# Mutating a nanobody against a DUF167 domain protein

The target is a DUF167 domain protein from Talaromyces sect. Talaromyces.

Target sequence: MNEVPKLLRLKSVVHKHSKTLYTLLIRCHVTPGSRGFQGIKQIHNEQVYVHVGSEPRKGEANTAVARVLSEVLGFPKSDVIIVGKQRVKIGQVTGVDIGKLSEEEYISKVRQKLVDACFGKPQE

Starting nanobody, numbered sequentially along the chain: QVQLQESGGGLVEAGGSLRLSCLGSGLFSSLDLMGWFRQAPGKEREFVASINLNDGSTNYADSVKGRFTISRDNAKNTVYLQMSSLKPEDTAVYYCAGKDSDGSSVWGQGTQVTVSS

A model of the two together, with the target as the first chain:
């Protein structure tokens, strides 16, 4: 039986008549202290690998990861929280409105944005 | 510096197959990650598939899982995208991209794939 945790999950949080808001959960592998590349390095083993700069203080790596996710996914930074003290952390994005998409369709769009960020933008 | 060139695009009927190739020149061995993206006219670029050149692990967009396979040939500095069960919505310019070990990215110029109904 393969019980690999998922890279991305949605949890419904608030129901207002016919509207549901979600929390998006993102499994992250965080490498602090990167002197070269900073950003989304790759997606591997259902985790997004995030490299952030050299930060000697506690919690600064989490703040940097939240900024990267906010910029890559287009969410307000205040909605992005990094939880966990192990190398694998959970990014939480609160208040997500998926519109008319299914949860599966929305998750697919988020995965694509993360993969796009691995490669950067075309030179044009 | 690595340069990438796609080939293998063309016109194919729905249900058909094509294999795209991405040939790397220069320091191909310095790449950690390769991928395929596509862009249809008037739409945003969309991820298709990726392969980690160090461990071989792959990722696929949900829209292509089970139909497309990314693979590599280390001896030829080439990454392939085998496309099967093609649909008209697969019509796009397909781009190969690579990520160097220093974190920089390189992109090919694209190859057109047209799937007729």
């Amino acid at each position: 039986m393969n019980e690999v945790p998922k890279l991305l999950r949605l949890k419904s949080v608030v129901h207002k008549h016919s509207k549901t808001l979600y929390t998006l959960l993102i499994r992250c592998h965080v490498t602090p202290g990167s002197r070269g590349f900073q950003g989304i390095k790759q997606i591997h083993n259902e985790q997004v690998y995030v490299h952030v700069g050299s930060e000697p203080r506690k919690g600064e790596a989490n703040t940097a990861v939240a900024r990267v996710l906010s910029e890559v996914l287009g969410f307000p930074k205040s909605d992005v929280i990094i939880v966990g003290k192990q190398r694998v952390k959970i990014g939480q994005v609160t208040g997500v409105d998926i519109g008319k998409l299914s949860e599966e369709e929305y998750i697919s769009k988020v995965r694509q944005k993360l993969v796009d960020a691995c490669f950067g933008k075309p030179q044009e | 510096q690595v340069q990438l060139q796609e080939s293998g695009g063309g016109l194919v009927e729905a249900g058909g197959s094509l294999r795209l190739s991405c040939l790397g020149s220069g320091l191909f061995s310095s790449l950690d990650l390769m991928g395929w993206f596509r862009q249809a006219p008037g739409k945003e670029r969309e991820f298709v598939a990726s392969i980690n050149l160090n461990d071989g692990s792959t990722n696929y967009a949900d829209s292509v899982k089970g139909r497309f396979t990314i693979s590599r040939d280390n001896a030829k500095n080439t990454v392939y995208l085998q496309m099967s069960s093609l649909k008209p919505e697969d019509t796009a310019v397909y781009y190969c991209a690579g990520k160097d070990s220093d974190g920089s990215s390189v992109w090919g110029q694209g190859t057109q794939v047209t799937v007729s109904s």

Every structure and every effect on binding described here comes from computation, not from an experiment.

## N59Y and A97F

Problem: Is the N59Y/A97F mutant predicted to bind worse than the starting design?

Solution: Yes, worse. The mutations put aromatic rings in place of the binder's Asn59 in CDR2 and Ala97 in CDR3. Neither this mutant nor the starting design can be placed reliably on the target, so contacts cannot explain the loss.

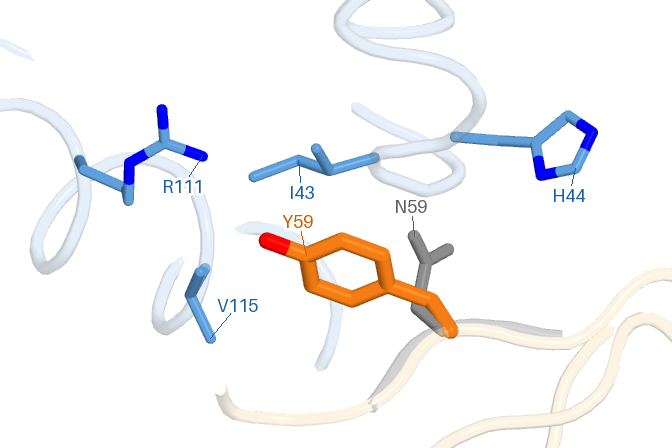
N59Y near target Ile43, His44, Arg111 and Val115, with the old side chain gray, the new one orange and target residues blue. The close-ups each come from a single predicted structure, whose polar contacts are dashed; the text goes by what most predictions agree on, which may be fewer bonds.

## K99Y

Problem: Can K99Y be regarded as beneficial for engaging the target?

Solution: No, it is predicted to be detrimental. CDR3 trades a flexible, positively charged lysine for a neutral aromatic ring. The binding geometry remains uncertain, and Lys99 stays.

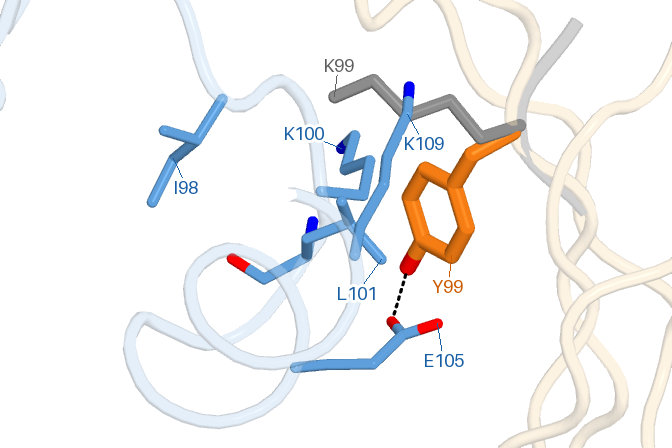
K99Y with target Ile98, Lys100, Leu101, Glu105 and Lys109.

## G35T and N59R

Problem: Are G35T and N59R likely to reinforce the interaction?

Solution: No, they are expected to undermine it. Threonine adds a branched side chain to CDR1, and arginine adds a positive charge to CDR2. With no dependable model of the complex, the cause is unclear.

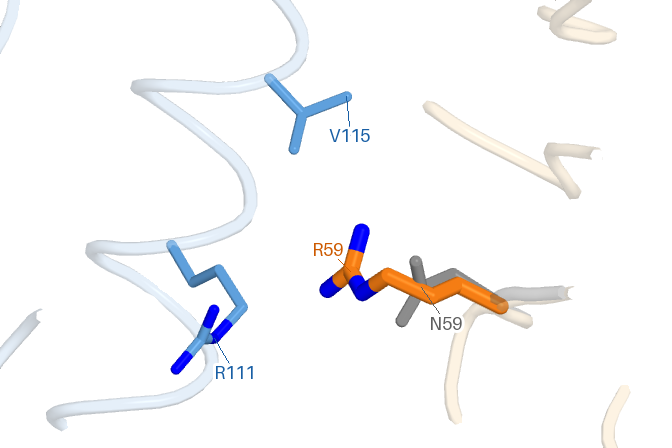
N59R with target Arg111 and Val115.

## S50E and S101N

Problem: What verdict do S50E and S101N earn for binding?

Solution: Unfavourable; predicted binding goes down. Two small serines give way to an acidic glutamate in CDR2 and an amide in CDR3. The nanobody still has no clear docking position, and both mutations are dropped.

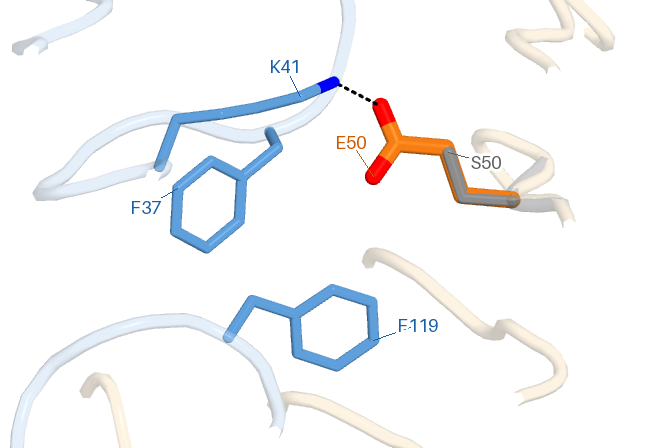
S50E with target Phe37, Lys41 and Phe119.

## S57H and S105W

Problem: Is the S57H/S105W mutant worse at binding than the best design so far?

Solution: Yes, it is computed to be worse than the starting design. Bulky rings replace serines in CDR2 and CDR3, but the model is too uncertain to say what they touch.

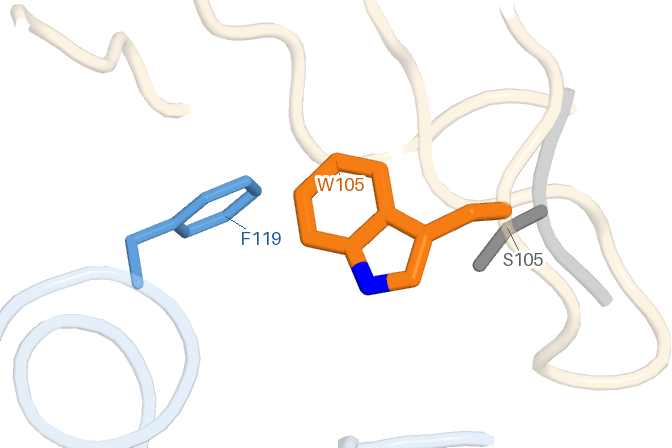
S105W with target Phe119.

## N52L and G103S

Problem: Can N52L and G103S be considered helpful for engaging the target?

Solution: No, they are inconsequential, with predicted binding about the same. Leucine makes CDR2 more hydrophobic, and serine removes some of glycine's backbone freedom in CDR3. No trustworthy binding mode emerges, and neither mutation is kept.

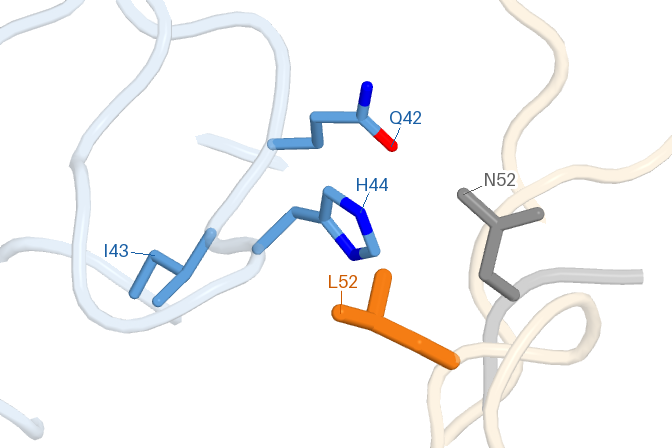
N52L with target Gln42, Ile43 and His44.

## G35H and S57N

Problem: Is the interaction likely to be strengthened by G35H and S57N?

Solution: No, it is predicted to weaken. Histidine adds a ring where CDR1 had no side chain, while asparagine enlarges a polar residue in CDR2. Their partners on the target, if any, are unresolved.

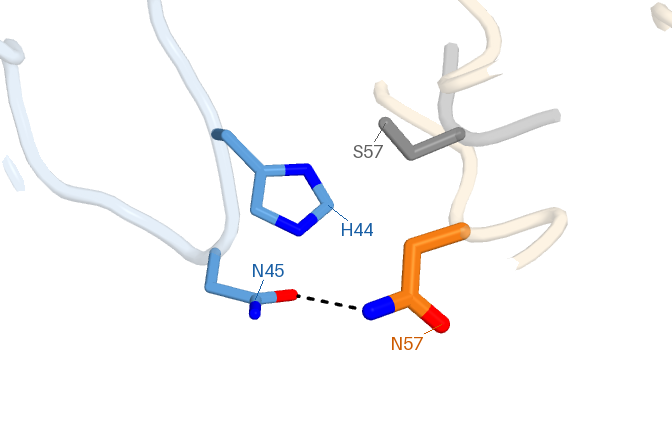
S57N with target His44 and Asn45.

## L33F and G98P

Problem: How would you judge L33F and G98P for binding the target?

Solution: Unfavourable; modelled binding falls. CDR1 gains an aromatic ring, and CDR3 swaps flexible glycine for rigid proline. There are no reliable contacts to interpret, and the starting sequence remains the best design so far.

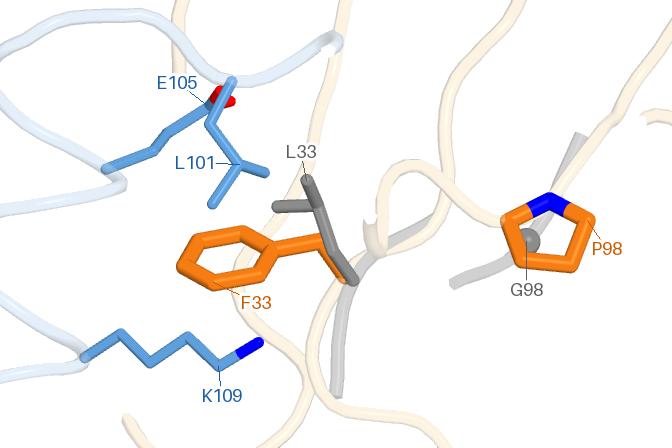
L33F and G98P with target Leu101, Glu105 and Lys109.

## M34A and K99R

Problem: Does the M34A/K99R mutant bind worse than the best design so far?

Solution: No, it is predicted to bind far better, and both mutations are carried forward. The nanobody now takes a well-defined position on the target. In CDR3, Arg99 lies against target Phe37, Lys41 and Phe119 and hydrogen-bonds to the backbone of Lys41 and Cys118. Arginine offers more hydrogen-bond donors than lysine, which may outweigh the cost of sitting near the positive charge of target Lys41.

Ala34 in CDR1 only grazes target Phe119, although removing methionine's bulk could help the loops settle. Because the mutations arrive together, this mutant cannot divide the credit between them.

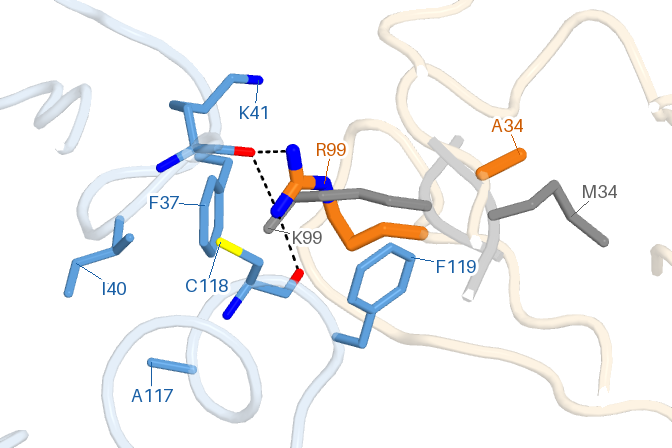
K99R and M34A with target Phe37, Ile40, Lys41, Ala117, Cys118 and Phe119.

## S50A and A97I

Problem: Can S50A and A97I be regarded as beneficial for binding?

Solution: No, they are computed to be detrimental and are dropped. Binder positions 50 in CDR2 and 97 in CDR3 touch target Phe119 both before and after the change. Elsewhere, binder Asn59 gains a hydrogen bond to target Arg111, but target Gln42 loses its packing with binder Asn52 and its hydrogen bond with Ser57. Reshaping the surface around Phe119 may shift CDR2 away from Gln42.

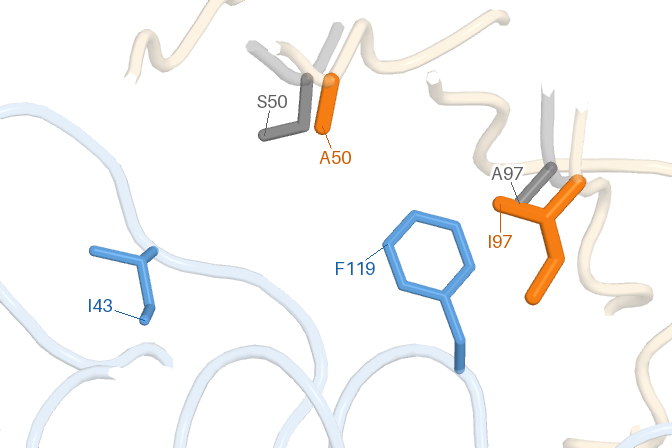
S50A and A97I with target Ile43 and Phe119.

## N59V and G98L

Problem: Are N59V and G98L likely to reinforce the interaction?

Solution: No, they are expected to undermine it severely, so neither is kept. In CDR2, Asn59 rests against target Ile43, which valine hardly reaches. In CDR3, Gly98 brushes target Phe119, whereas leucine finds no consistent partner.

Binder Arg99 gains a hydrogen bond to the backbone of target Ile40. However, binder Asn52 loses its packing with target Gln42, and binder Ser57 loses its contacts with Gln42 and His44. A looser hold on this target strand plausibly explains the drop.

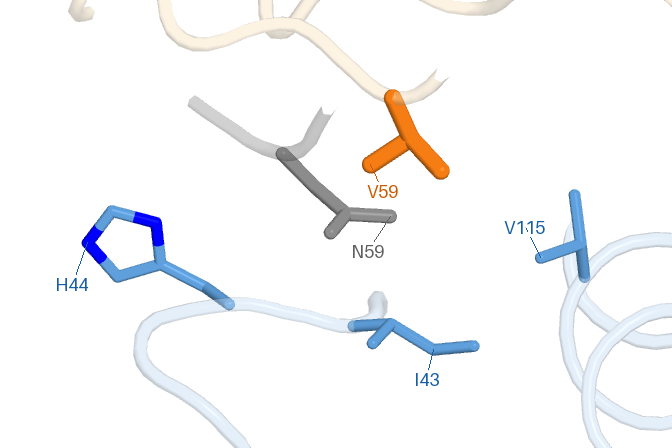
N59V with target Ile43, His44 and Val115.

## L33M and S105V

Problem: What is the verdict on L33M and S105V?

Solution: Strongly unfavourable; predicted binding goes far down, and both are discarded. Met33 in CDR1 contacts target Gln42 and Phe119, as leucine does. In CDR3, Ser105 hydrogen-bonds to the backbone of target Phe119, while valine, lacking a hydroxyl, simply leans on that residue.

Binder Arg45 gains packing with target Pro122, and binder Asn59 a hydrogen bond to the target's Ile43 backbone. Meanwhile, the binder's own Phe37 leaves target Val115, and its Asn52 and Ser57 lose contacts with target Gln42. The missing hydroxyl is a reasonable suspect, but it is not tested alone.

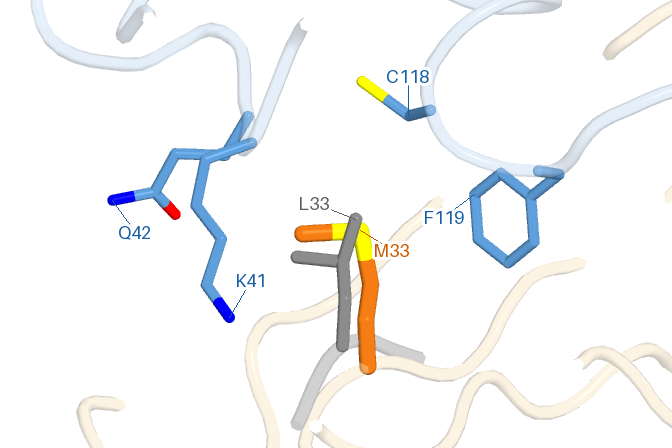
L33M with target Lys41, Gln42, Cys118 and Phe119.

## L33Y and S50Y

Problem: Is the L33Y/S50Y mutant a poorer binder than the best design so far?

Solution: Yes, it is predicted to be far poorer and is set aside. Binder Leu33 and Ser50 both contact target Phe119, with Leu33 also reaching Gln42. With tyrosines at both positions, the complex loses its defined arrangement. Two large rings may crowd the space that Phe119 needs.

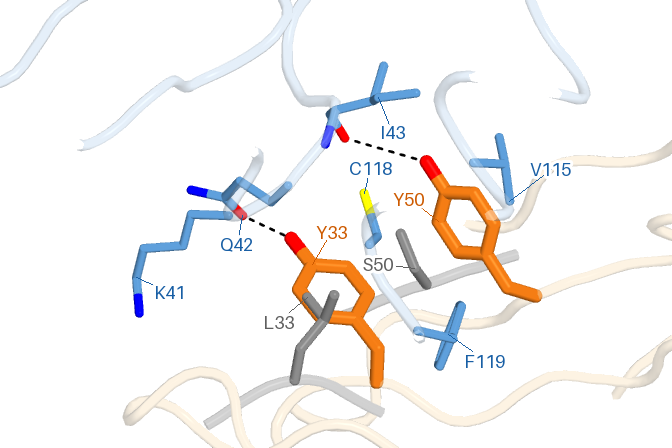
L33Y and S50Y with target Lys41, Gln42, Ile43, Val115, Cys118 and Phe119.

## N52D and R99K

Problem: Can N52D and R99K be counted as beneficial for engaging the target?

Solution: No, their modelled effect is detrimental, so Asn52 and Arg99 stay. In CDR3, lysine keeps the hydrogen bond to the target's Cys118 backbone but loses arginine's bond to the Lys41 backbone and its packing with Phe119. In CDR2, Asp52 hydrogen-bonds to target His44 instead of Gln42.

Binder Leu33, Arg45 and Asp55 pick up packing contacts, but binder Ser57 lets go of target Gln42 and His44, and binder Phe37 of target Val115. The result fits a preference for arginine at position 99, though N52D may share the blame.

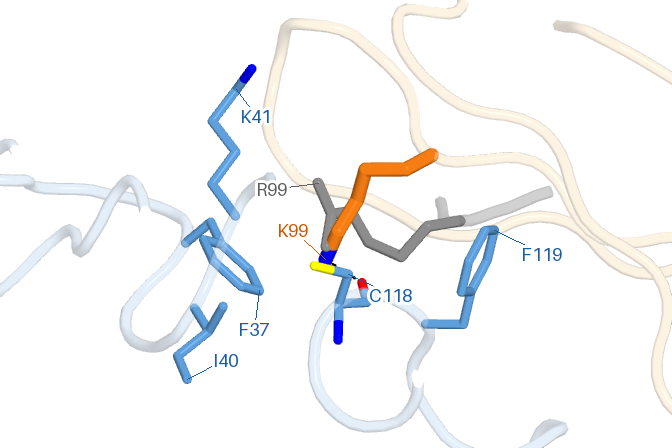
R99K with target Phe37, Ile40, Lys41, Cys118 and Phe119.

## D32P

Problem: Is D32P likely to strengthen the interaction?

Solution: No, it is expected to weaken it greatly and is not kept. Asp32 in CDR1 forms a salt bridge with target Lys41. Proline removes the charge and constrains the backbone, and the nanobody can no longer be placed with confidence. Either the lost bridge or a distorted loop could be responsible.

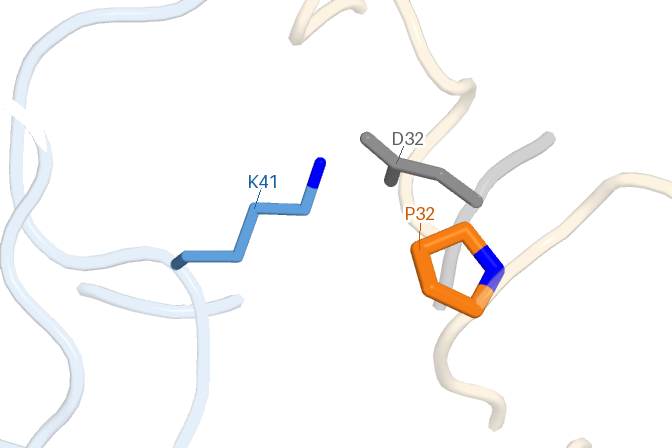
D32P with target Lys41.

## D32E and N59F

Problem: What verdict would you give D32E and N59F?

Solution: Favourable; predicted binding goes up, and both join the best design so far. Glu32 in CDR1 preserves the salt bridge to target Lys41 with a longer side chain. In CDR2, where Asn59 meets only target Ile43, Phe59 spans Ile43, Arg111 and Val115.

A broad nonpolar ring suits two hydrophobic side chains and the aliphatic stem of an arginine. That wider coverage is a plausible source of the gain, but a contribution from Glu32 cannot be excluded.

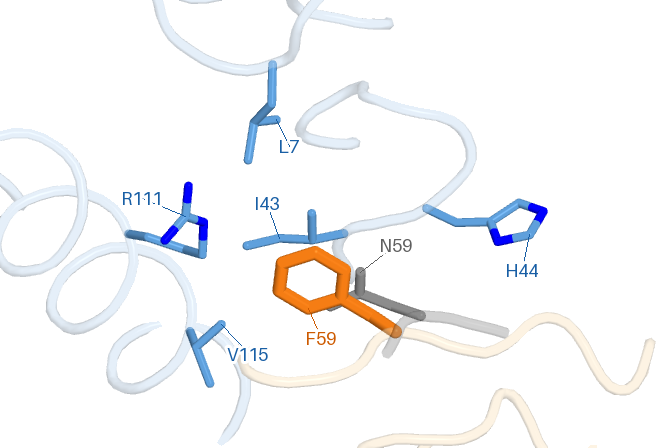
N59F with target Leu7, Ile43, His44, Arg111 and Val115.

## G103H

Problem: Is the G103H mutant worse at binding than the best design so far?

Solution: No, it is computed to be better and is carried forward. Gly103 in CDR3 makes only glancing contact with target Phe37. Histidine nestles against target Phe37, Cys118 and Gly120 and hydrogen-bonds to the backbone of Ile40 and Ala117. A flat ring with polar nitrogens seems well matched to a site offering both packing surface and backbone partners.

The rest of CDR3 adjusts. Arg99 gives up packing with target Phe37 and Lys41, and Ser101 loses a backbone hydrogen bond to that same Phe37. In return, binder Asp100 and Ser104 engage target Gln123, and binder Ser105 pairs backbone to backbone with target Lys121.

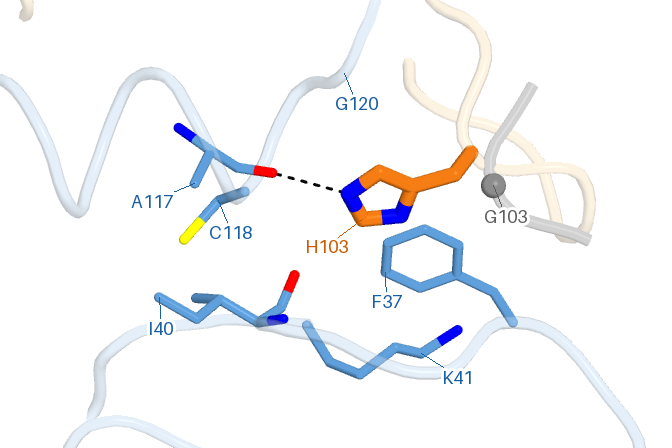
G103H with target Phe37, Ile40, Lys41, Ala117, Cys118 and Gly120.

## G35V and F59I

Problem: Can G35V and F59I be regarded as beneficial for engaging the target?

Solution: No, they are predicted to be highly detrimental, and neither is kept. Beforehand, Gly35 in CDR1 lightly touches target Phe119, and Phe59 in CDR2 covers target Ile43, Arg111 and Val115. The mutant has no reliable placement. Valine may intrude on the room for Phe119, or isoleucine may cover too little of the patch beneath the Phe59 ring; these effects cannot be separated here.

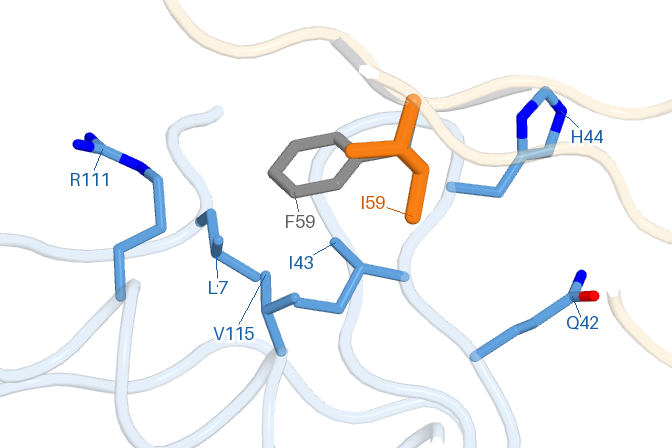
F59I with target Leu7, Gln42, Ile43, His44, Arg111 and Val115.

## D32E, M34A, N59F, K99R and G103H together

The best design overall carries these five mutations. It has a confidently modelled interface and is predicted to bind far better than the starting nanobody.

Final sequence: QVQLQESGGGLVEAGGSLRLSCLGSGLFSSLELAGWFRQAPGKEREFVASINLNDGSTFYADSVKGRFTISRDNAKNTVYLQMSSLKPEDTAVYYCAGRDSDHSSVWGQGTQVTVSS

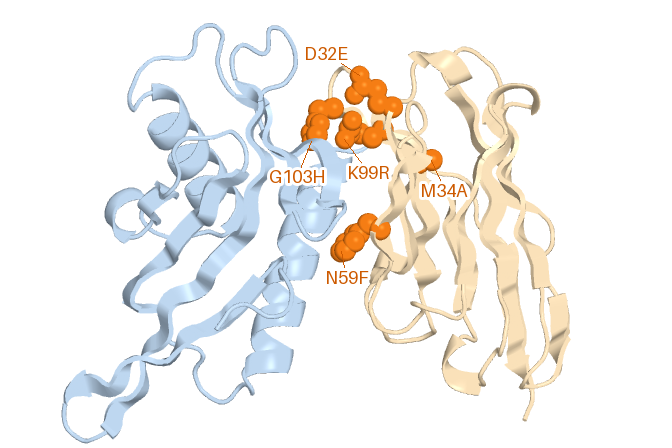
The whole final complex, with the target pale blue, the binder pale orange and the side chains that differ from the start as orange spheres.

## What this target wants from a binder

The predictions favour a binder that surrounds target Phe119 while leaving it room. Binder Leu33, Phe37, Ser50, Ala97 and Arg99 line this site, and positions 34, 35 and 98 are small. Nearby, the predictions favour phenylalanine at binder position 59, covering target Ile43, Arg111 and Val115. The framework supports that patch, with binder Phe37 and Phe47 against Val115 and binder Asp62 in a salt bridge with Arg111.

The favoured polar contacts begin with an acidic residue at binder position 32, facing target Lys41. In CDR3, Arg99 and His103 combine packing with hydrogen bonds to the target backbone, and His103 is the one gain traced to a single mutation. Binder Ser105 bonds to the target backbone between Phe119 and Gln123, while the small polar Asn52, Ser57 and Thr58 of CDR2 hold the target strand at Gln42 and His44.

The predictions argue against proline at binder position 32 and against changes that loosen CDR2 from target Gln42. They also disfavour extra bulk around target Phe119, at binder positions 33, 35, 50, 97 and 98, and hydrophobic replacements for Ser105. Those last two warnings rest on paired mutations, so they describe a pattern more firmly than they judge any one residue.